Biochemist: The target is a bacterial lasso peptide biosynthesis PqqD family chaperone.

Target sequence: MTPLKTNLLALHAVVVATQGQISSNLAGEAVILDLASGVYYGLNEVGAKIWHLIQQPCTIQTIQQSLLQEYDVEPEICTQDLLQLLQELQAAGLINISHETPA

Starting nanobody, numbered sequentially along its chain: ELQLVESGGGLVQAGGSLTVSCAASGRTLSDYALGWSRQAPGKERELVAGISSTGRTKYADSVKGRFTISRDNAKNTLYLQMNSLKPEDTAMYYCAALRRYLSFVDTLDMYAYWGQGTQVTVSG

Computed backbone of the complex, before any changes:
Amino acid sequence: MTPLKTNLLALHAVVVATQGQISSNLAGEAVILDLASGVYYGLNEVGAKIWHLIQQPCTIQTIQQSLLQEYDVEPEICTQDLLQLLQELQAAGLINISHETPA
Amino acid sequence: ELQLVESGGGLVQAGGSLTVSCAASGRTLSDYALGWSRQAPGKERELVAGISSTGRTKYADSVKGRFTISRDNAKNTLYLQMNSLKPEDTAMYYCAALRRYLSFVDTLDMYAYWGQGTQVTVSG
Repeated sequence: MTPLKTNLLALHAVVVATQGQISSNLAGEAVILDLASGVYYGLNEVGAKIWHLIQQPCTIQTIQQSLLQEYDVEPEICTQDLLQLLQELQAAGLINISHETPA
Repeated sequence: ELQLVESGGGLVQAGGSLTVSCAASGRTLSDYALGWSRQAPGKERELVAGISSTGRTKYADSVKGRFTISRDNAKNTLYLQMNSLKPEDTAMYYCAALRRYLSFVDTLDMYAYWGQGTQVTVSG
């Protein structure tokens, strides 16, 4: 069975937090209030790191590399968890993910 | 992939106690925020208890003071101790987890991993 290429193409996608939320950091964790929905989201230490990186446009590959350098995690599990989190944050309207073809 | 399996449900008399368990496999639970939800016949599923990866707990008002959520990361297991059970507590009880890196969310929609449920029936 040939692996799907979708994950490799996703690594070039650019992620950035949307406008319209208030967030704060406390003891390495993050709390996000989405002003449009009134829903609170909590992120643990690793999730807060991801949230910090995407306050400016950042590729998924860059996020992945940062996590692998800082934390002792298996690369495949890290990537799977990262992509799943980003998809859920996008569905909640907290981030934008853009896909651009390299020039 | 994280997999969750509940056990320990059964029939109990009103005023009695019961502990339900949730065994995890595929991943260790230590980094996950976890919860117990329930669904009574004809009703919407509701979150009854949550516990963060650091051990902070939250309870629905309907169970506060009667139910205790706990986790044992060494056994990769989540527990719900239910005391002073009422017929209204009769439901299918589900173990659930947020995706890794989330520590809490105010809605069930963000819970990504679910068990199959264990039935708790409280008779008068």

Structural biologist: All structures and outcomes here are computed predictions, with nothing measured in a lab.

Biochemist: What does Y113->T do in the binder's CDR3 loop?

Structural biologist: It ranks worse than the starting design. The tyrosine hydrogen-bonds to Q84 on a target helix, and threonine may be too short to reach it. That is only an inference, since the variant cannot be placed reliably on the target. The start remains the parent sequence.

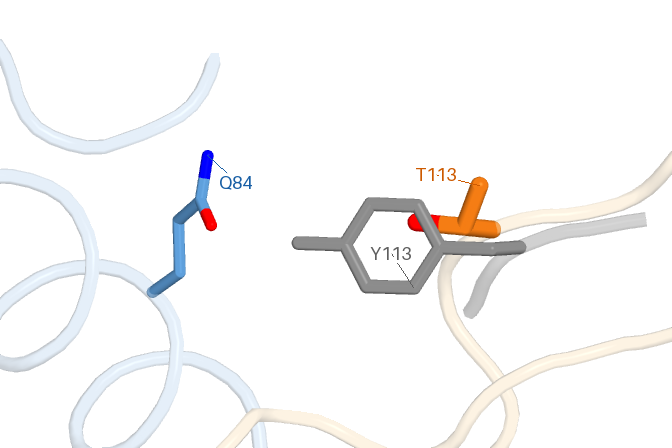
Y113->T beside target Q84, with the old side chain gray, the new one orange and the target blue. Each close-up shows one of several predicted models, with close polar atoms joined by dashes; a bond that most other predictions lack is treated as absent in the text.

Biochemist: And D106->E, in the same loop?

Structural biologist: The calculation disfavors it. Binder D106 only grazes Y40 on a target strand. Glutamate keeps the charge and adds a methylene, but its model is too uncertain to show why that matters.

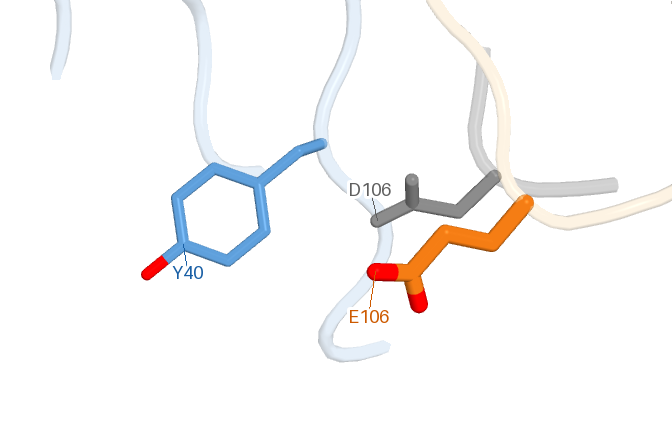
D106->E laid onto the parent's pose, near target Y40.

Biochemist: What about a hydrophobic residue there, D106->I?

Structural biologist: That comes out far behind the parent sequence. Isoleucine removes the charge and branches close to the backbone. No dependable complex emerges, and the aspartate's light contact with target Y40 does not explain so large an effect.

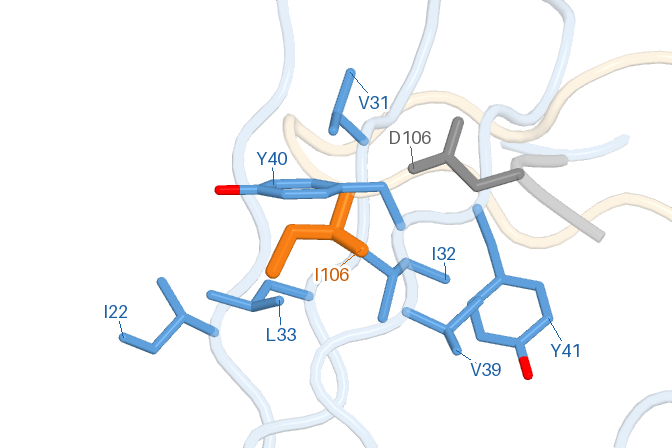
D106->I laid onto the parent's pose, with target residues including V39, Y40 and Y41.

Biochemist: How does F104->P fare?

Structural biologist: It is predicted to impair binding severely. Binder F104 rests against target V31, Y40, Y41 and G42, and its backbone hydrogen-bonds to that of G42. Proline has no amide hydrogen and restricts the backbone, so it probably disrupts this strand pairing, though the variant's placement is uncertain.

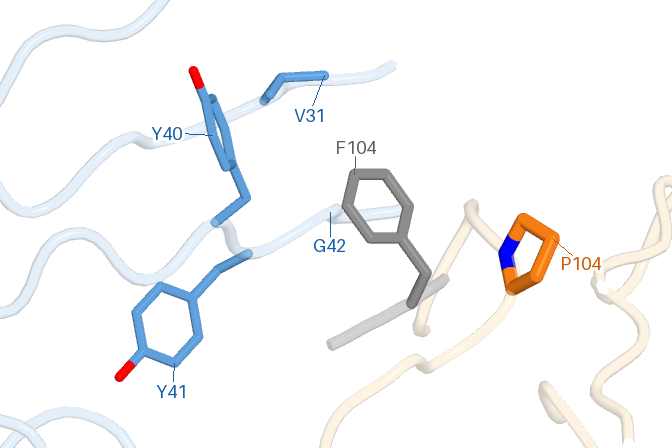
F104->P laid onto the parent's pose, among target V31, Y40, Y41 and G42.

Biochemist: What happens with R99->N?

Structural biologist: The modelled interface improves greatly, and this becomes the parent sequence. The arginine lies along target Q84 and E88, with a hydrogen bond to the former and a salt bridge to the latter. Asparagine gives up the salt bridge but still bonds to Q84, adds a hydrogen bond to the backbone of target D81 and sits against L85. Elsewhere, binder A112 meets target Q84, while binder S103 loses its packing with target L43. A short amide seems to fit this helix more snugly than a long, charged side chain.

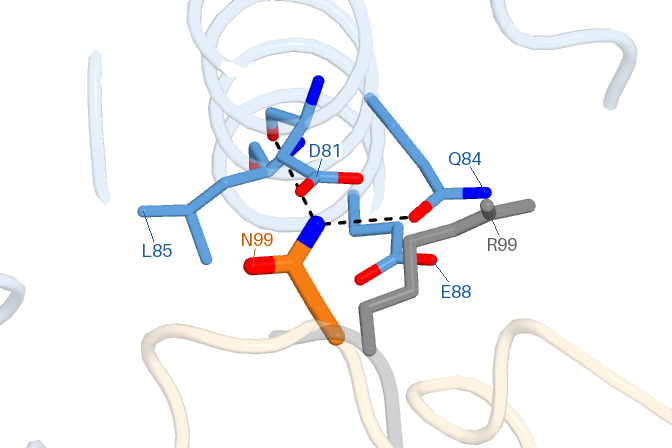
R99->N beside target D81, Q84, L85 and E88.

Biochemist: Suppose that residue gets smaller, with N99->S?

Structural biologist: Serine ranks worse than asparagine. It hydrogen-bonds to target E88 in place of the contacts with the D81 backbone, Q84 and L85. Binder R100 gains packing against target D81, but apparently too little to compensate. A hydroxyl probably cannot span the partners that the amide joins.

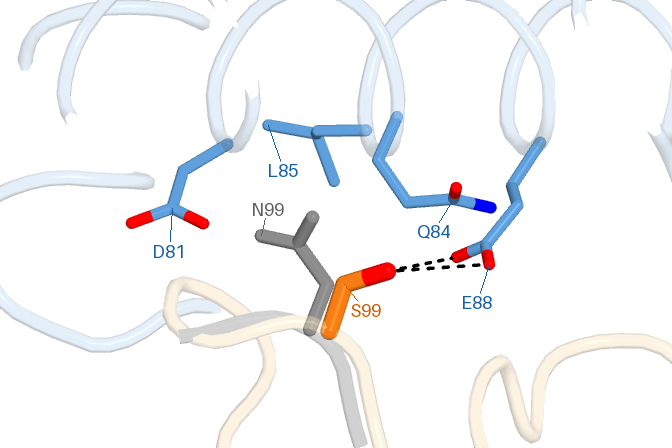
N99->S with target D81, Q84, L85 and E88.

Biochemist: And N99->Q, which keeps the amide?

Structural biologist: It is strongly disfavored. Glutamine bonds to the backbone of target Q84 and leans on Q84 and E88, leaving D81 and L85, and binder A112 loses its contact with Q84. The extra methylene seems to carry the amide past the spot that suits it, so N99 stays in the binder.

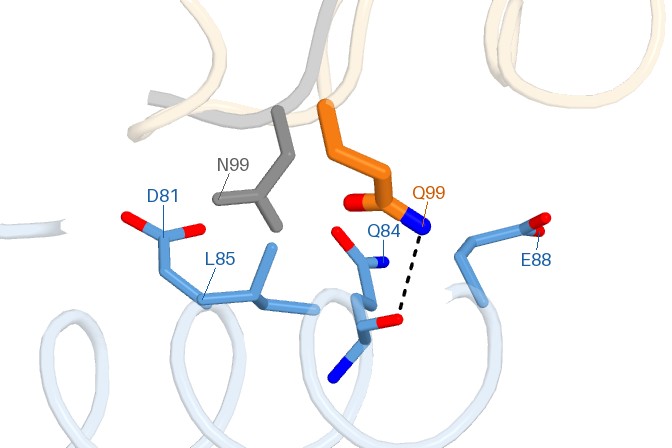
N99->Q next to target D81, Q84, L85 and E88.

Biochemist: What does Y101->V do?

Structural biologist: The modelled interface deteriorates sharply. Binder Y101 pairs its backbone with target N44 and nestles among the helical residues V46, G47, I50, D81 and L85. Valine presumably fills this largely hydrophobic site poorly, but there is no trustworthy pose to check that against.

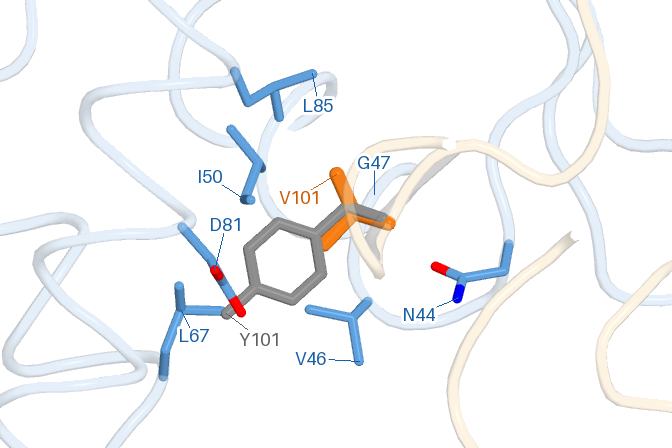
Y101->V amid target residues including N44, V46, I50 and L85.

Biochemist: What about reversing a charge with D106->R?

Structural biologist: That ranks far worse. In the current parent sequence, binder D106 makes a main-chain hydrogen bond with target Y40, whereas arginine only brushes G38 and Y40. Binder V105 also loses contact with target Y41, and binder N99 its bond to target Q84, suggesting that the disturbance spreads along the loop.

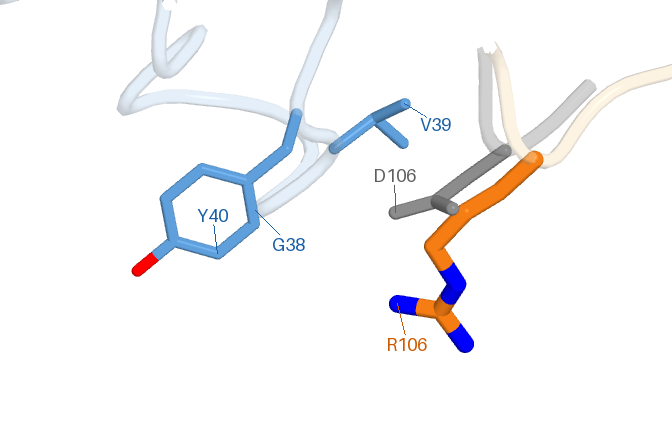
D106->R near target G38, V39 and Y40.

Biochemist: How does Y101->L compare with the parent sequence?

Structural biologist: It comes out behind. Leucine retains the backbone bond to target N44 and touches V46, D81 and L85, but no longer meets G47 or I50. The bond from binder N99 to target Q84 goes too. Leucine appears to fill only part of the space that the ring occupies.

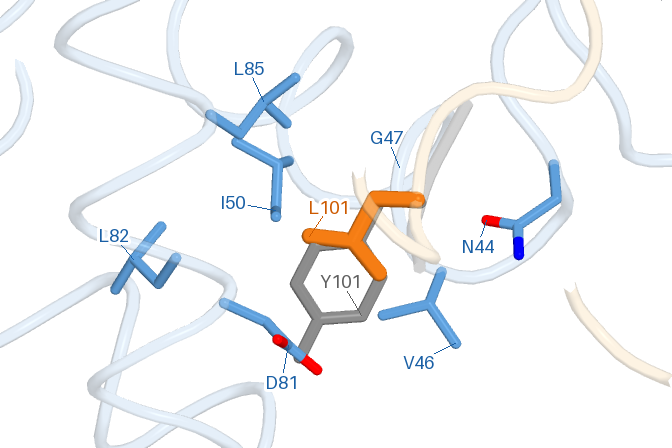
Y101->L among target residues including V46, G47, I50, D81 and L85.

Biochemist: And leucine further along, F104->L?

Structural biologist: This edit is predicted to improve binding, and it is carried forward. Leucine keeps the backbone bond with target G42 while giving up the ring's packing against V31, Y40, Y41 and G42. Binder R56, in CDR2, gains a salt bridge to target E29, and binder Y101 reaches target L82. Binder S103 trades its side-chain bonds to the backbone of target G42 and L43 for packing against G42. Taken with the proline variant, this suggests that backbone pairing matters more here than the ring, and the benefit may come from the adjustments elsewhere.

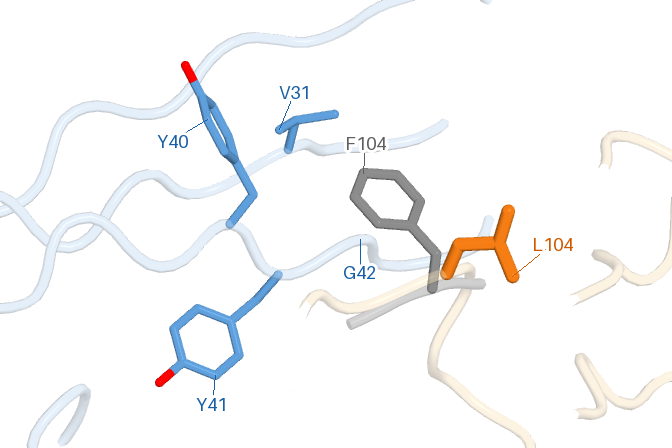
F104->L beside target V31, Y40, Y41 and G42.

Biochemist: What is the effect of R100->P?

Structural biologist: The calculation favors it, so it joins the parent sequence. The arginine's salt bridge with target D81 gives way to proline packing against that residue, while the backbone hydrogen bond to target N44 survives. Binder Y113 gains packing with target Q84, and the side chain of binder D106 loses a bond to the target's Y40 backbone. Proline may steady the loop in a shape that fits.

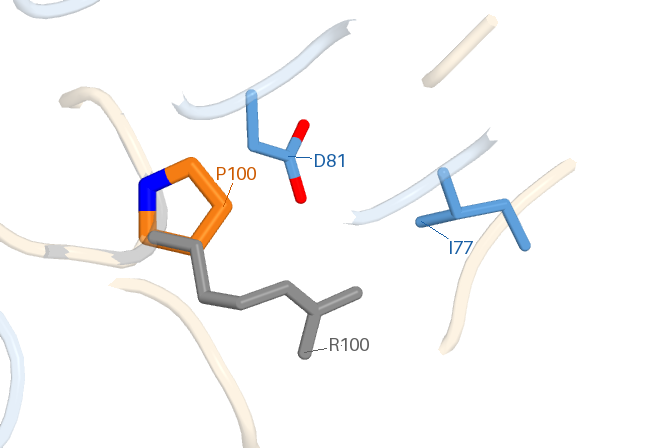
R100->P with target I77 and D81.

Biochemist: How does D106->E behave in this background?

Structural biologist: Again it ranks worse. Both acids lie against target Y40, but aspartate allows a backbone-to-backbone bond, whereas glutamate bonds to the Y40 backbone through its side chain. That flexible link may be a poor substitute for strand pairing.

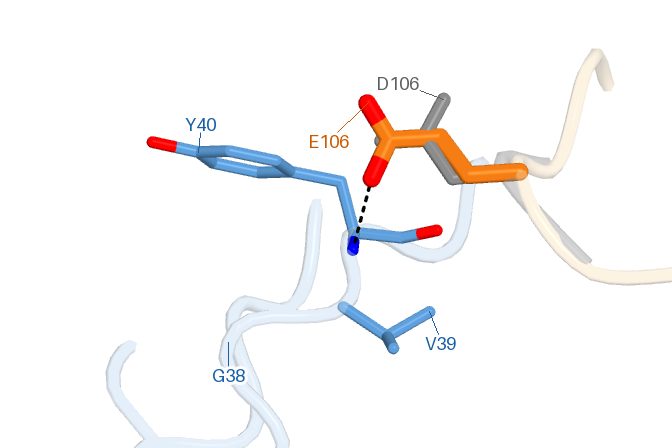
D106->E alongside target G38, V39 and Y40.

Biochemist: What about Y101->M?

Structural biologist: Methionine is predicted to impair binding. It touches the same target residues as tyrosine, V46, I50, D81, L82 and L85, keeps the backbone bond to N44 and even adds one to G47. However, target Q84 loses its hydrogen bond from binder N99 and its packing with binder Y113. The local contacts do not explain the result, though a rigid ring may support the rest of the loop better.

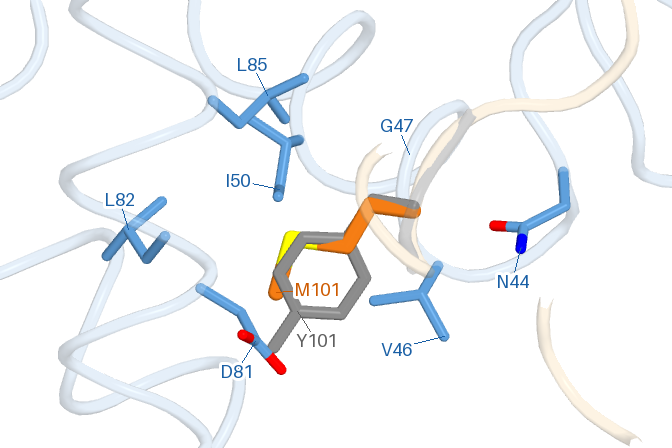
Y101->M amid target N44, V46, G47, I50, D81, L82 and L85.

Biochemist: And D106->P?

Structural biologist: It falls far behind in the prediction. The backbone bond to target Y40 disappears, leaving only a glancing contact. Binder L104 also loses its backbone bond to target G42, and binder N99 its bond to target Q84. As at binder position 104, proline seems incompatible with lying along the target strand.

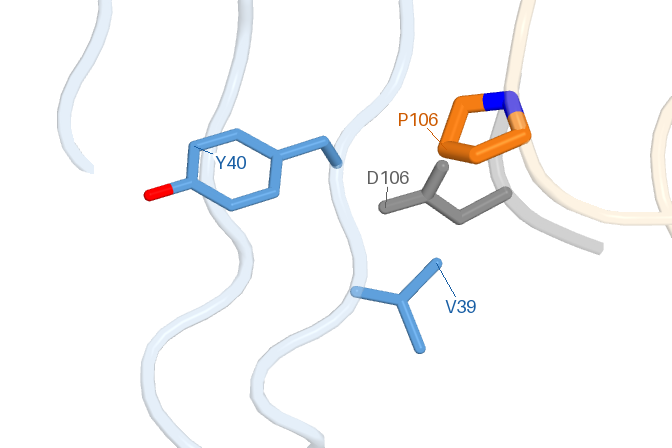
D106->P near target V39 and Y40.

Biochemist: What does L102->V change?

Structural biologist: The modelled interface deteriorates. Leucine spans L43 on the target's strand and L85 on its helix, while valine reaches only L43. Next door, binder S103 shifts its packing from target G42 and L43 to N44 and gains a bond to the G42 backbone. Leucine's length is probably needed to touch both sides of the site.

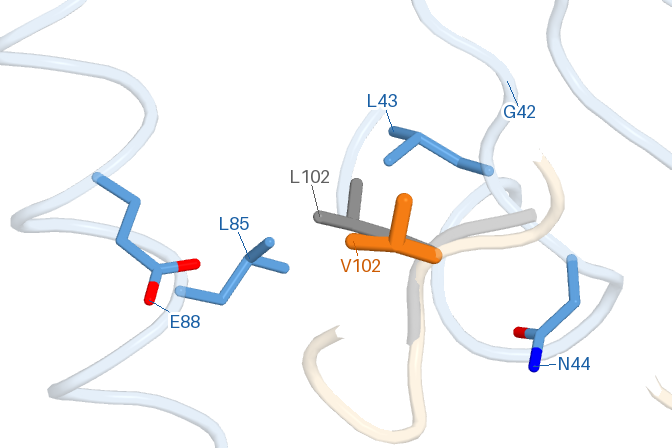
L102->V with target G42, L43, N44, L85 and E88.

Biochemist: How does Y101->P turn out?

Structural biologist: It is disfavored. Proline preserves the backbone bond with target N44 and contacts V46, G47 and L85, but misses I50, D81 and L82. Binder R27, in CDR1, loses its salt bridge to target D81, and binder N99 its hydrogen bonds to D81 and Q84. This again suggests that the tyrosine helps seat its neighbors, although the contacts do not explain why valine cost more in its own background.

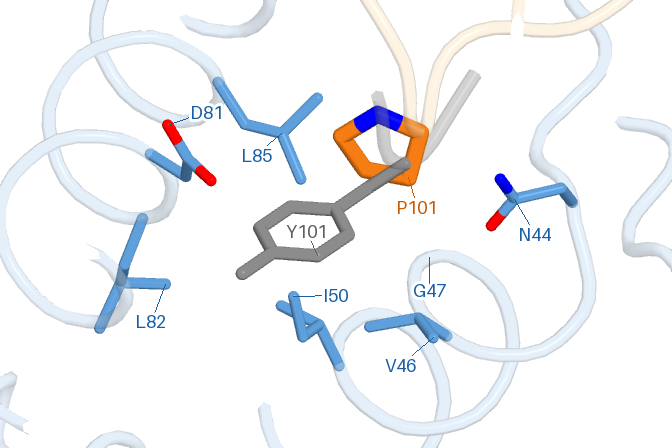
Y101->P among target residues including N44, V46, I50, D81 and L85.

Biochemist: And D106->R on the present parent sequence?

Structural biologist: Once more it ranks far worse. The aspartate pairs with and rests against target Y40, whereas the arginine variant yields no reliable arrangement. A long, positive side chain seems unsuitable in either background, but size and charge cannot be separated here.

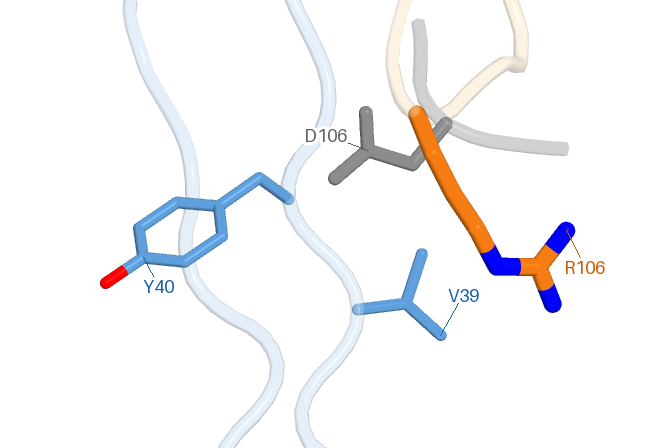
D106->R beside target V39 and Y40.

Biochemist: What about adding a methyl group with S103->T?

Structural biologist: That is predicted to impair binding greatly. Threonine keeps the backbone pairing with target G42 and adds a side-chain bond to it, while its packing moves from G42 and L43 to G42 and N44. Binder Y101 exchanges target L82 for G47, and binder A112 gains contact with target Q84. These modest shifts do not account for so large a penalty, though branching might strain the loop.

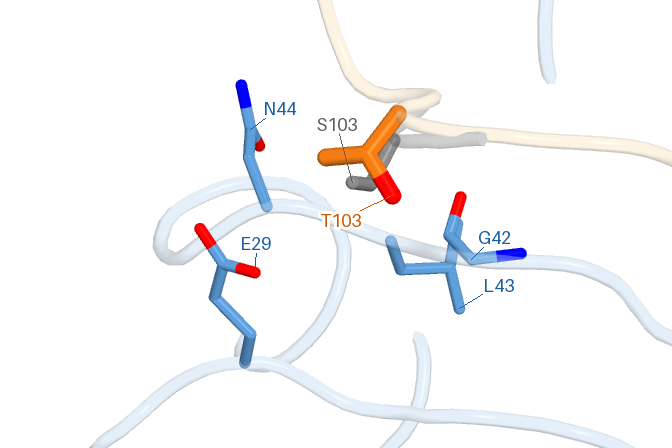
S103->T with target E29, G42, L43 and N44.

Biochemist: Which design ranks best overall?

Structural biologist: The one carrying R99->N/R100->P/F104->L. It ranks far better than the start, and its interface is predicted with confidence.

Its sequence is: ELQLVESGGGLVQAGGSLTVSCAASGRTLSDYALGWSRQAPGKERELVAGISSTGRTKYADSVKGRFTISRDNAKNTLYLQMNSLKPEDTAMYYCAALNPYLSLVDTLDMYAYWGQGTQVTVSG

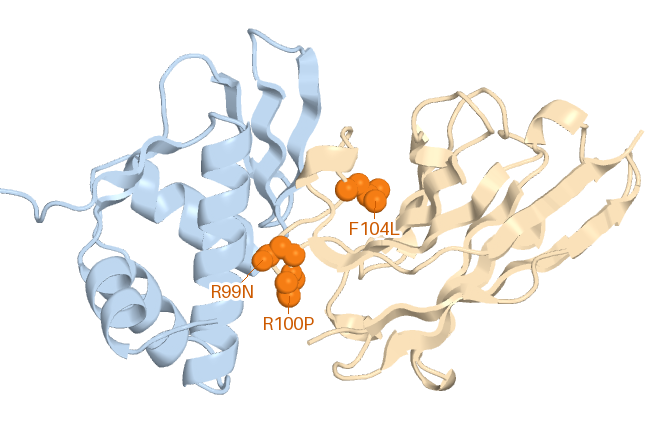
The whole final complex, with the target pale blue, the binder pale orange and the side chains changed by R99->N/R100->P/F104->L as orange spheres.

Biochemist: So what does this target want from a binder?

Structural biologist: The predictions favor a CDR3 that pairs its backbone with target Y40, G42 and N44 while filling the hydrophobic site between the neighboring helices. On the helical side, they prefer a short amide, asparagine, at binder position 99, proline at 100, a large tyrosine ring at 101 and leucine at 102 to bridge target L43 and L85. Along the strand, they prefer a small serine at binder position 103, leucine over phenylalanine at 104, and aspartate at 106.

Around that core, binder V105, T107 and M110 cover target Y41, and binder Y113 holds target Q84. Binder R27 and R56 form salt bridges with target D81 and E29, respectively. Of these outer binder positions, only 113 is varied, and tyrosine ranks above threonine.

The calculations argue against proline at binder positions 104 and 106, longer or hydrophobic replacements at 106, and losing the ring at 101. Even conservative edits at 99, 102 and 103 are disfavored, so side-chain length and shape appear to matter as much as chemical class.